# Antibody replacements against a putative zinc ribbon protein

The target is a bacterial putative zinc ribbon domain-containing protein: MHNNTCLACGMPLNDKSDFGMKNEQGSFCKHCITPDQKVKSCEEIFNGGVQFFMTAIPGTEKNFAERIVRKNMNNLPYWKKNKSLCLKGAIATDKEFQEILSKLG

The starting antibody Fv, numbered sequentially along each chain: VH: EVQLVQSGAEVKKPGESLKISCKGSGYIFEESRIGWVRQMPGKGLEWMGIILIKLDYIRYSPSFQGQVTISADKSITTAYLQWSSLKASDTAMYYCARKGGPNSPSILHWGQGTLVTVSS VL: DIVMTQTPLSSPVTLGQPASISCRSSQSLVNPYVKIKLYWLQQRPGQPPRLLIYEISNRASGVPDRFSGSGAGTDFTLKISRVEAEDVGVYYCMQSYVSMWTFGGGTKVEIK

Backbone model:
């Protein structure tokens, strides 16, 4: 069983339609890739993640969503290697992260 | 083995209150999500709401928000569905269904159903 | 809200012949954080619903291999390769995206 995840956002890549690109670093989902096959900016991926949580779980505060997304992205291989100022700031605790994922799933 | 046992059939009049139960066994109750589903006679399945036991987080279908109350009692591993004032249109079969926590397979287990009849 | 549209409403099938049931969601069920929670359920006459397929294509324990699920994005299919008498009942697709559940309208499978 494959355990593929997007290097830039962490999305599970469970089937062919989820893939956007592979390169020497690994795999990326289609939502993190520009039409010309480049990784989207840190800001774009970060803001997309914040919007996702605020929309998917009504009542989620923006600052909380930001801390969740910072925690996720800062732990991903792509952003560990390609450090960005857009991810500086407070991060969510492990408990907070597990709780928000529980509400999604 | 996972089991969900629901309270027995109810015959009620409009305006009466009712609380039906769903008692679980064979799994860690605190790690469960319990959903409630209505099936009107001859009709399909309608989701009413869900409770994530660990977080005491409740989400209702928009169609049922304000119509029913979902709750749970961890000490007796039981989830509840309540009406404060029943209507004849509440006549239906009501199911509870359990889904495990985020770290377990996406398996659904279903209760046997509770038939609620509301008539004058 | 996510709407699940299921077709056909009724599927009369000759014993031993295949059946195919379609389910379409009003929006993509793919997201960057959790797996797609797409289910197929069977409800035999007079019985509670029973899980057949979870996460699009995984058969639940005890489900015969004549049942298969497939799909991606917004379009999902349940197939029964050879319908048997015990398969009579109503079949539902279900999604549980963001802890909100939605069912398809149901498909009645019957022997003609």
């Amino acid at each position: 069983m494959h355990n593929n995840t997007c290097l830039a956002c962490g999305m599970p890549l469970n089937d062919k339609s989820d893939f956007g690109m592979k390169n020497e670093q690994g795999s990326f989902c289609k939502h993190c890739i520009t039409p010309d096959q480049k990784v989207k900016s840190c800001e774009e991926i970060f803001n997309g993640g914040v919007q996702f949580f605020m929309t998917a779980i009504p009542g989620t505060e923006k600052n909380f969503a930001e801390r969740i997304v910072r925690k996720n992205m800062n732990n991903l291989p792509y952003w560990k290697k390609n450090k960005s100022l857009c991810l500086k700031g407070a991060i969510a605790t492990d408990k907070e992260f597990q709780e928000i994922l529980s509400k999604l799933g | 083995e996972v089991q969900l046992v629901q309270s027995g059939a109810e015959v009620k009049k409009p305006g009466e209150s009712l609380k039906i139960s769903c008692k679980g066994s064979g799994y860690i109750f605190e790690e469960s999500r319990i959903g409630w589903v209505r099936q009107m006679p001859g009709k399909g399945l309608e989701w009413m709401g869900i409770i994530l036991i660990k977080l005491d987080y409740i989400r209702y279908s928009p169609s049922f928000q304000g119509q029913v109350t979902i709750s749970a009692d961890k000490s007796i591993t039981t989830a509840y569905l309540q009406w404060s004032s029943l209507k004849a249109s509440d006549t239906a079969m009501y199911y509870c269904a359990r889904k495990g926590g985020p770290n377990s397979p996406s398996i659904l287990h279903w209760g046997q159903g509770t038939l609620v009849t509301v008539s004058s | 809200d996510i709407v699940m549209t299921q077709t056909p409403l009724s599927s009369p099938v000759t014993l031993g012949q295949p059946a195919s049931i379609s389910c379409r969601s009003s929006q993509s069920l793919v997201n960057p954080y959790v797996k797609i929670k797409l289910y197929w359920l069977q409800q035999r006459p007079g019985q509670p619903p029973r899980l057949l397929i979870y996460e699009i294509s995984n058969r639940a324990s005890g489900v015969p291999d004549r049942f298969s699920g497939s799909g991606a994005g917004t379009d999902f299919t349940l197939k029964i390769s050879r319908v048997e008498a015990e398969d009579v009942g109503v079949y539902y697709c279900m999604q549980s995206y963001v802890s909100m559940w939605t069912f398809g309208g149901g498909t009645k499978v019957e022997i003609k």

All structures and effects of replacements described here are computed predictions, not measurements.

## VL Tyr33→Ile

Q: Is VL Tyr33→Ile tolerated without loss of predicted affinity?

A: No, predicted affinity drops, and the starting design remains the incumbent. Isoleucine keeps tyrosine's contacts with target Phe53, Leu101 and Leu104 but loses Phe52, suggesting that it fills this hydrophobic patch less fully.

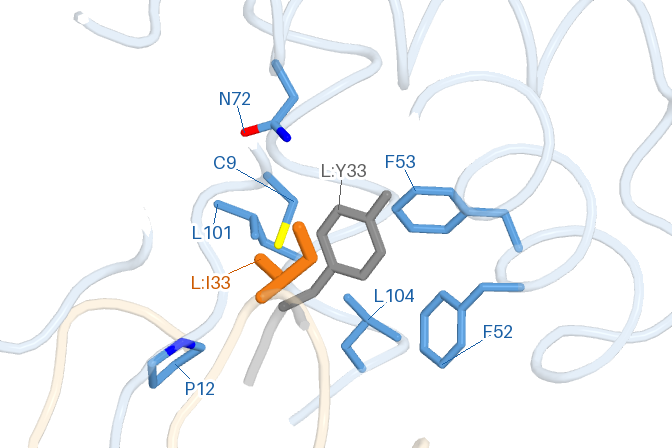
VL Tyr33→Ile, old side chain gray and new orange, with target residues including Phe52, Phe53 and Leu104 in blue. Here and below, any dashes link polar atoms that lie close in one sampled model; the text follows the consensus of the predictions, so the two can differ.

## VH Arg33→His

Q: Could VH Arg33→His weaken the modelled interaction?

A: Unlikely; it is predicted to strengthen it, and this mutant becomes the incumbent. Histidine still rests against target Ser102, without arginine's hydrogen bond to its backbone. The shorter side chain may let neighbours settle closer: VH Leu52 now meets target Ser102, VH Pro102 meets target Leu101, and VH Asn103 hydrogen-bonds to target Gln98.

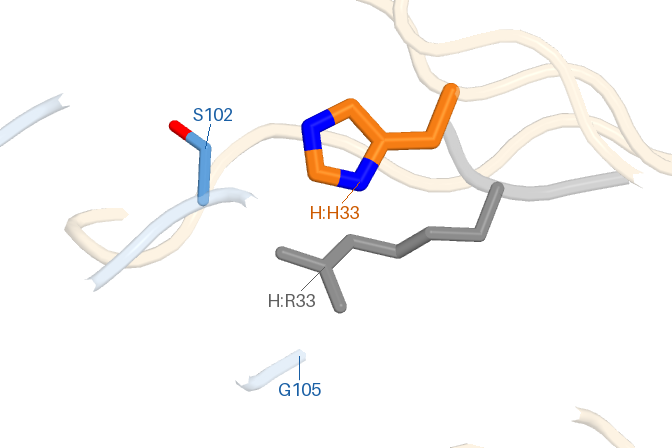
VH Arg33→His beside target Ser102 and Gly105.

## VL Tyr33→Val

Q: If we swap in VL Tyr33→Val, does the modelled binder hold on any differently?

A: Yes, its predicted hold loosens. Valine reaches target Phe53, Leu101 and Leu104 but gives up Phe52, Asn72 and Phe97. Like isoleucine, it seems too short to span the patch.

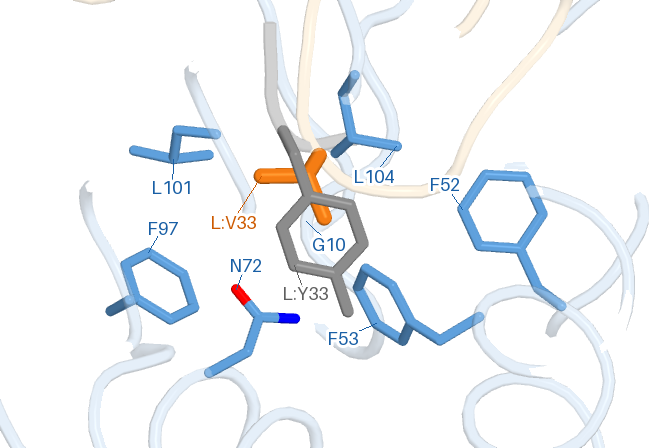
VL Tyr33→Val with target Phe52, Phe53, Asn72 and Phe97.

## VL Pro32→Gly

Q: Will VL Pro32→Gly let the binder engage the target more strongly?

A: No, less strongly, by prediction. Proline lies against target Gly10 and Met11, whereas glycine only grazes that loop. Removing the ring probably costs both packing surface and rigidity.

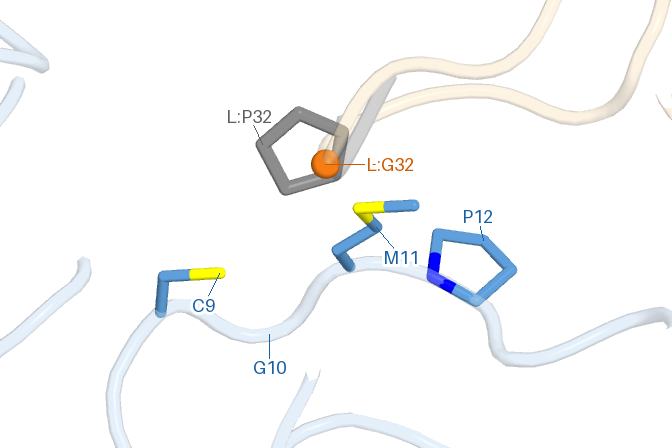
VL Pro32→Gly beside target Cys9 through Pro12.

## VL Tyr97→Leu

Q: Does the VL Tyr97→Leu mutant bind less well than the incumbent?

A: No, predicted binding is about equal, and the incumbent stays. Tyrosine's contact with target Phe52 gives way to a faint touch on Leu104, so the ring appears dispensable.

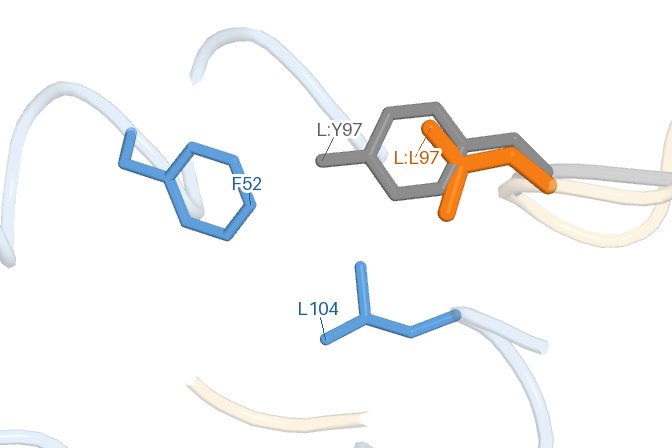
VL Tyr97→Leu with target Phe52 and Leu104.

## VL Tyr33→Pro + Lys37→Leu + Ser96→Pro + Tyr97→Asn

Q: Are these replacements tolerated together without loss of affinity?

A: No, predicted affinity falls sharply. The mutant cannot be placed reliably, so its contacts are unknown. It removes VL Tyr33 from the hydrophobic patch and VL Lys37 from beside target Gly105, and the prolines may distort their loops, but no single cause is isolated.

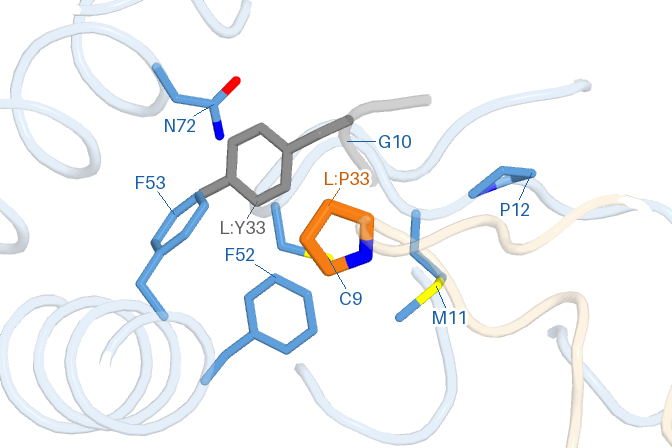
VL Tyr33→Pro, overlaid on the earlier design's pose, near target Phe52, Phe53 and Asn72.

## VH Arg59→Thr

Q: Could VH Arg59→Thr weaken the interaction?

A: Unlikely; it is expected to stay similar, and arginine is retained. In the incumbent it only brushes target Ala56 and Pro58, so threonine's lack of a lasting contact presumably costs little.

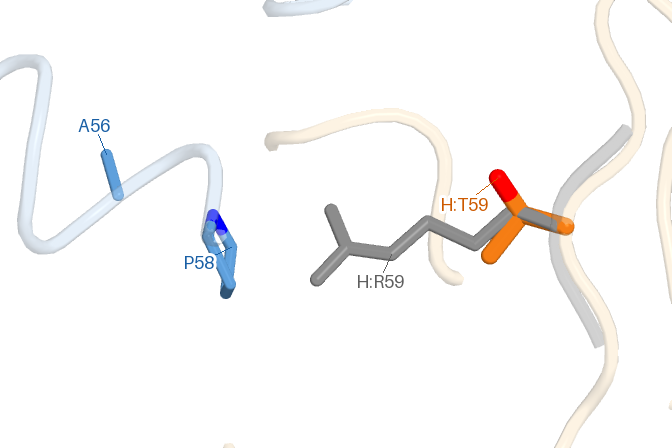
VH Arg59→Thr near target Ala56 and Pro58.

## VH Pro102→Leu

Q: With VH Pro102→Leu swapped in, does the binder hold on any differently?

A: Not really; the predicted hold is much as before, and proline stays. Packing shifts along the target helix from Leu101 and Ser102 to Gln98 and Leu101, apparently an even trade.

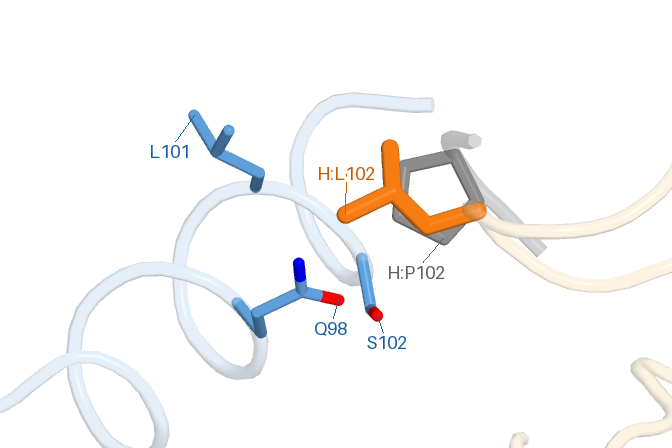
VH Pro102→Leu with target Gln98, Leu101 and Ser102.

## VH Ile107→Val

Q: Will VH Ile107→Val let the binder engage more strongly?

A: No, about as strongly in the prediction, so it is not kept. Neither side chain touches the target consistently.

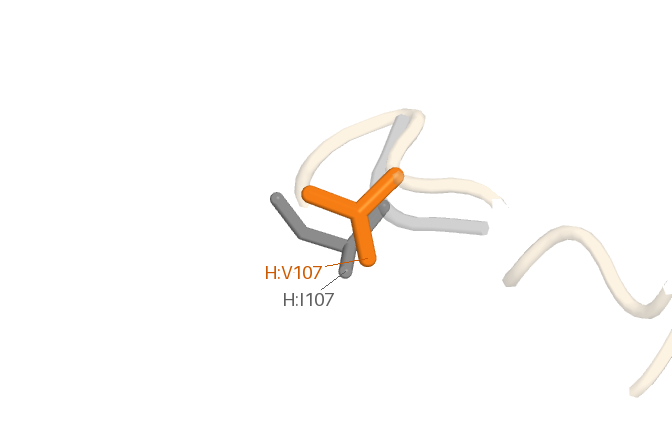
VH Ile107→Val, with no target residue near enough to draw.

## VH Lys99→Tyr + VL Asn31→Glu + VL Tyr33→Met + VL Lys37→Arg

Q: Does this mutant bind less well than the incumbent?

A: No, it is predicted to bind about as well, and the incumbent stands. VH Tyr99 preserves the hydrogen bond to the backbone of target Gly105, and VL Arg37 adds another. VL Met33 covers target Phe53, Phe97 and Leu101, while VL Glu31 meets target Leu104. Long, flexible methionine may substitute for tyrosine, or its companions may offset a loss.

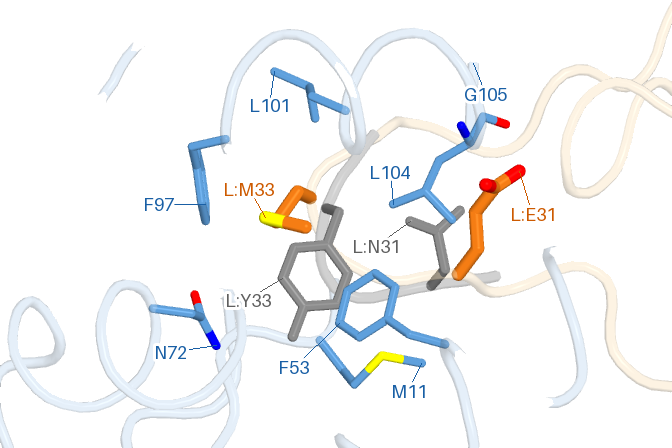
VL Tyr33→Met + Asn31→Glu with target Phe53, Phe97, Leu101 and Leu104.

## VH His33→Gln

Q: Is VH His33→Gln tolerated without loss of affinity?

A: Yes, with predicted affinity essentially unchanged; histidine stays. Glutamine only skims target Ser102 and Gly105, so histidine's earlier advantage may owe more to removing arginine than to its own packing on Ser102.

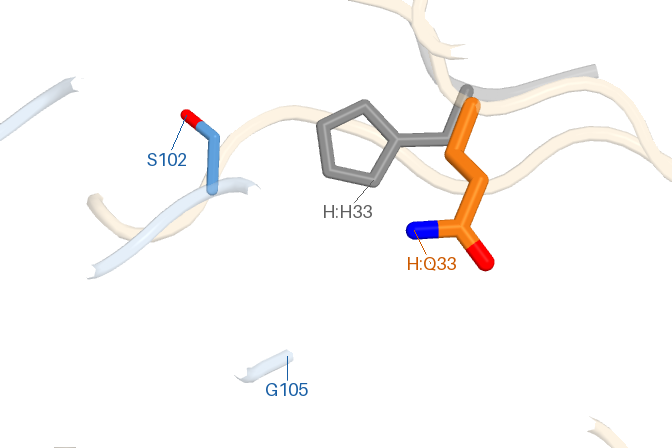
VH His33→Gln beside target Ser102 and Gly105.

## VH Leu52→Tyr + VH Arg59→His + VL Tyr33→Gln + VL Val34→Ile

Q: Could this combination weaken the interaction?

A: Yes, it is predicted to weaken it greatly, and no dependable pose emerges. Polar VL Gln33 may suit the hydrophobic patch poorly, or VH Tyr52 may crowd target Ser102 and Lys103, where leucine sat. The individual effects cannot be separated.

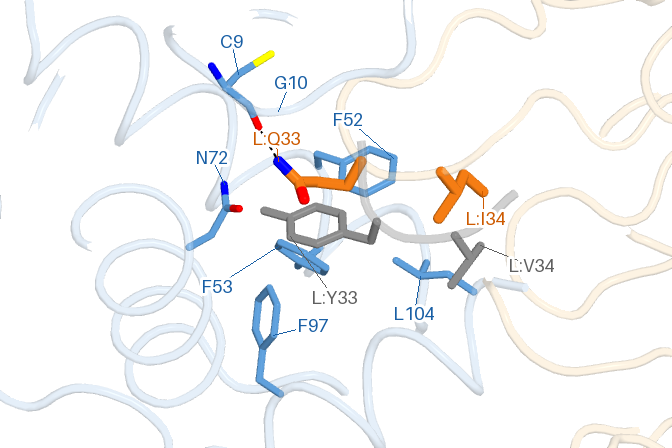
VL Tyr33→Gln + Val34→Ile with target Phe52, Phe53 and Leu104.

## VH Pro102→His + VH Asn103→Val + VL Val34→Ile + VL Val98→Gly

Q: If we swap in this set, does the binder hold on any differently?

A: Yes, it is predicted to hold on better, and becomes the incumbent. VH His102 hydrogen-bonds to the backbone of target Ser102 and takes over the bond to Gln98 that VH Val103 cannot make. VL Ile34 extends its packing to target Gly105. VL Gly98 loses target Ala56 but keeps the backbone bond to Leu104. The gain belongs to the set as a whole.

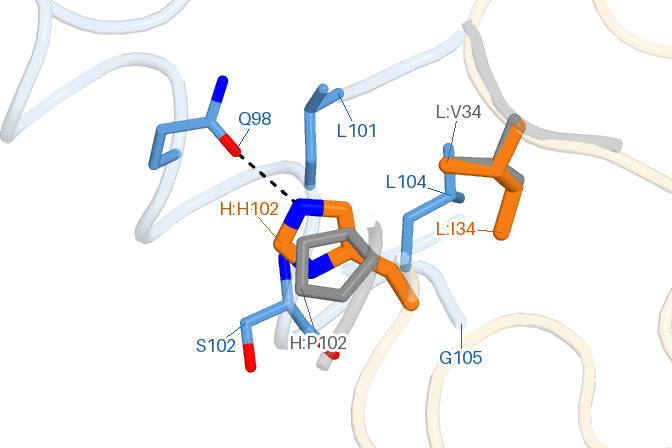
VH Pro102→His + VL Val34→Ile with target Gln98, Ser102 and Gly105.

## VL Tyr97→Leu beside VL Gly98

Q: Will VL Tyr97→Leu let this incumbent engage more strongly?

A: Yes, more strongly by prediction, and it is carried forward. Tyrosine touched target Phe52, Ala56 and Leu104, while leucine keeps only Leu104, so contacts alone do not explain the gain. The same replacement was neutral earlier, suggesting that its value depends on the surrounding residues.

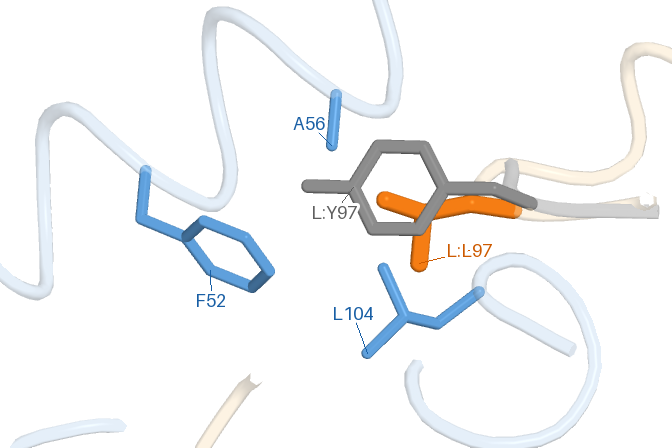
VL Tyr97→Leu with target Phe52, Ala56 and Leu104.

## VL Asn31→Gln

Q: Does the VL Asn31→Gln mutant bind less well than the incumbent?

A: Yes, predicted binding is far weaker. Asparagine sits against target Phe52, which glutamine hardly touches, and VH His102 loses its bond to target Ser102. One extra methylene may be enough to shift the wider interface.

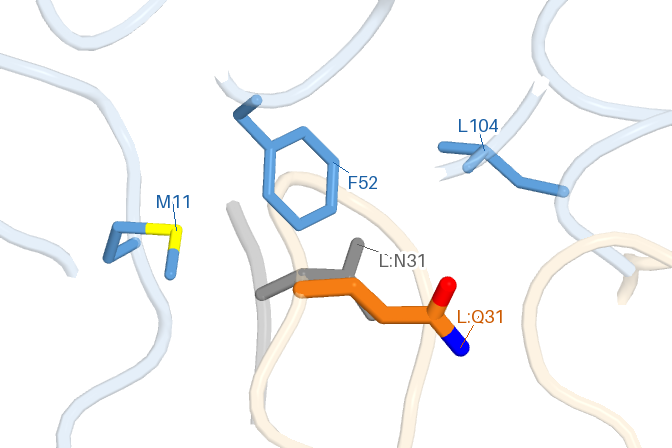
VL Asn31→Gln with target Met11, Phe52 and Leu104.

## VH His33→Lys + VH His102→Pro + VL Ile34→Val + VL Gly98→Val

Q: Is this set tolerated without loss of affinity?

A: No, the predicted loss is large. VH Lys33 bonds to the backbone of target Ser102 and Gly105, but VH Pro102 keeps none of histidine's contacts. VL Val34 and VL Ser96 lose target Gly105, and VL Leu97 loses target Leu104. The reversions, the lysine or both could be responsible.

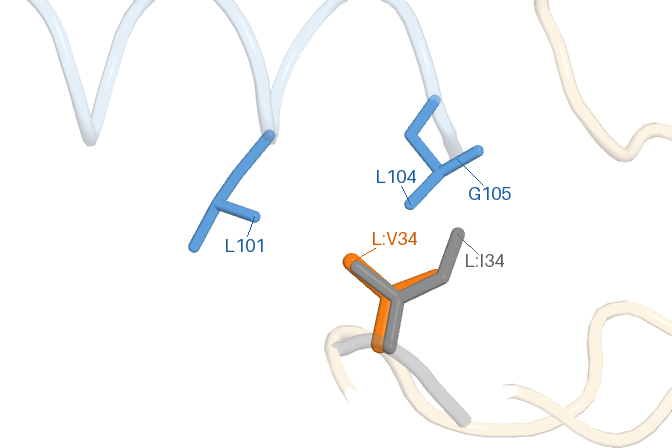
VL Ile34→Val with target Leu101, Leu104 and Gly105.

## VL Asn31→Trp + Pro32→Arg + Gly98→Tyr + Ser99→Gln

Q: Could these replacements weaken the interaction?

A: Yes, they are expected to weaken it severely. VL Trp31 trades target Phe52 for Met11 and Leu104, and VL Arg32 leaves target Gly10 and Met11 for Leu76. VL Tyr98 adds packing, but VL Gln99 lacks serine's hydrogen bonds to target Lys103. The combined bulk probably disturbs the fit.

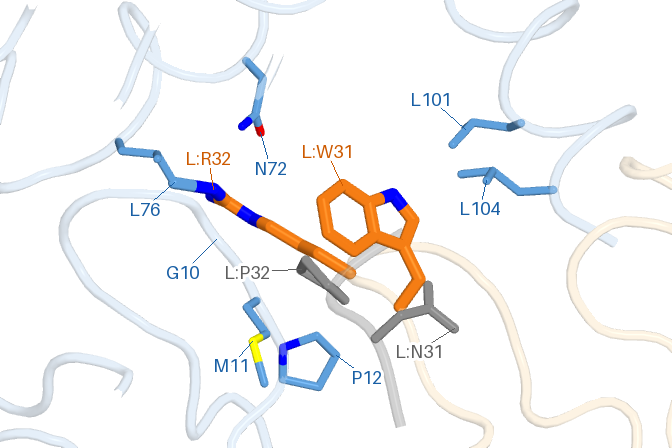
VL Pro32→Arg + Asn31→Trp, with the old binder overlaid on the new pose, near target Met11, Leu76 and Leu104.

## VL Pro32→Trp

Q: If we swap in VL Pro32→Trp, does the binder hold on any differently?

A: Yes, its predicted hold is much weaker. Tryptophan reaches target Cys9, Gly48 and Gly49 and forms a backbone bond with Met11. However, proline's packing on target Gly10 and Met11 disappears, and both VH histidines lose interactions with target Ser102. As glycine also fared worse, proline's compact, rigid shape seems to matter.

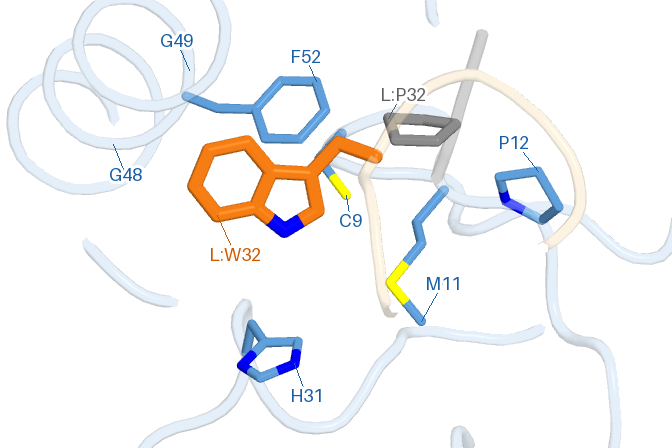
VL Pro32→Trp with target Cys9, Met11, Gly48 and Gly49.

## The final design and what the predictions favor

The best design carries VH Arg33→His + Pro102→His + Asn103→Val and VL Val34→Ile + Tyr97→Leu + Val98→Gly. It is predicted to bind far better than the start, with a confidently modelled interface.

Its sequence is: VH: EVQLVQSGAEVKKPGESLKISCKGSGYIFEESHIGWVRQMPGKGLEWMGIILIKLDYIRYSPSFQGQVTISADKSITTAYLQWSSLKASDTAMYYCARKGGHVSPSILHWGQGTLVTVSS VL: DIVMTQTPLSSPVTLGQPASISCRSSQSLVNPYIKIKLYWLQQRPGQPPRLLIYEISNRASGVPDRFSGSGAGTDFTLKISRVEAEDVGVYYCMQSLGSMWTFGGGTKVEIK

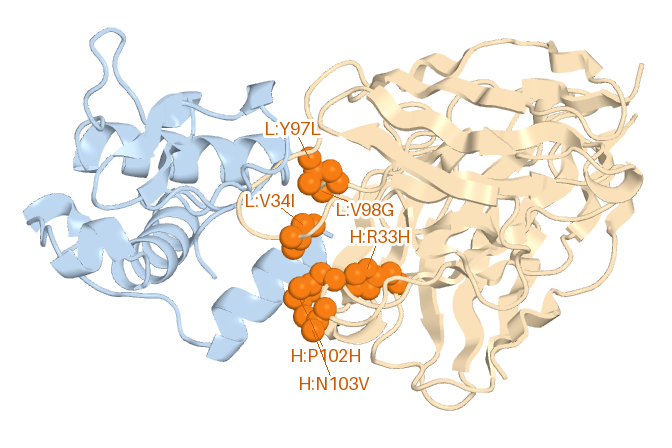
The final complex, target pale blue and binder pale orange, with side chains that differ from the start as orange spheres.

The predictions favor a large hydrophobic anchor at VL 33, where tyrosine spans target Phe52, Phe53, Asn72, Leu101 and Leu104. Aliphatic VL Ile34 and VL Leu97 surround target Leu104. Compact residues suit the adjoining positions, with VL Asn31 against target Phe52 and VL Pro32 against target Gly10 and Met11.

They also favor hydrogen bonds along the target's C-terminal end: VH His33 and VH His102 to target Ser102, the latter also to Gln98, and VL Ser96, VL Gly98, VL Ser99 and VH Lys99 to the target backbone from Lys103 to Gly105. Glutamine at VH 33, threonine at VH 59 and valine at VH 107 appear tolerated, at least in an earlier incumbent.

The predictions disfavor short branched residues at VL 33, glycine or tryptophan at VL 32, glutamine at VL 31, and probably long cationic side chains at VH 33. A neutral replacement can be worth retesting once its neighbours change.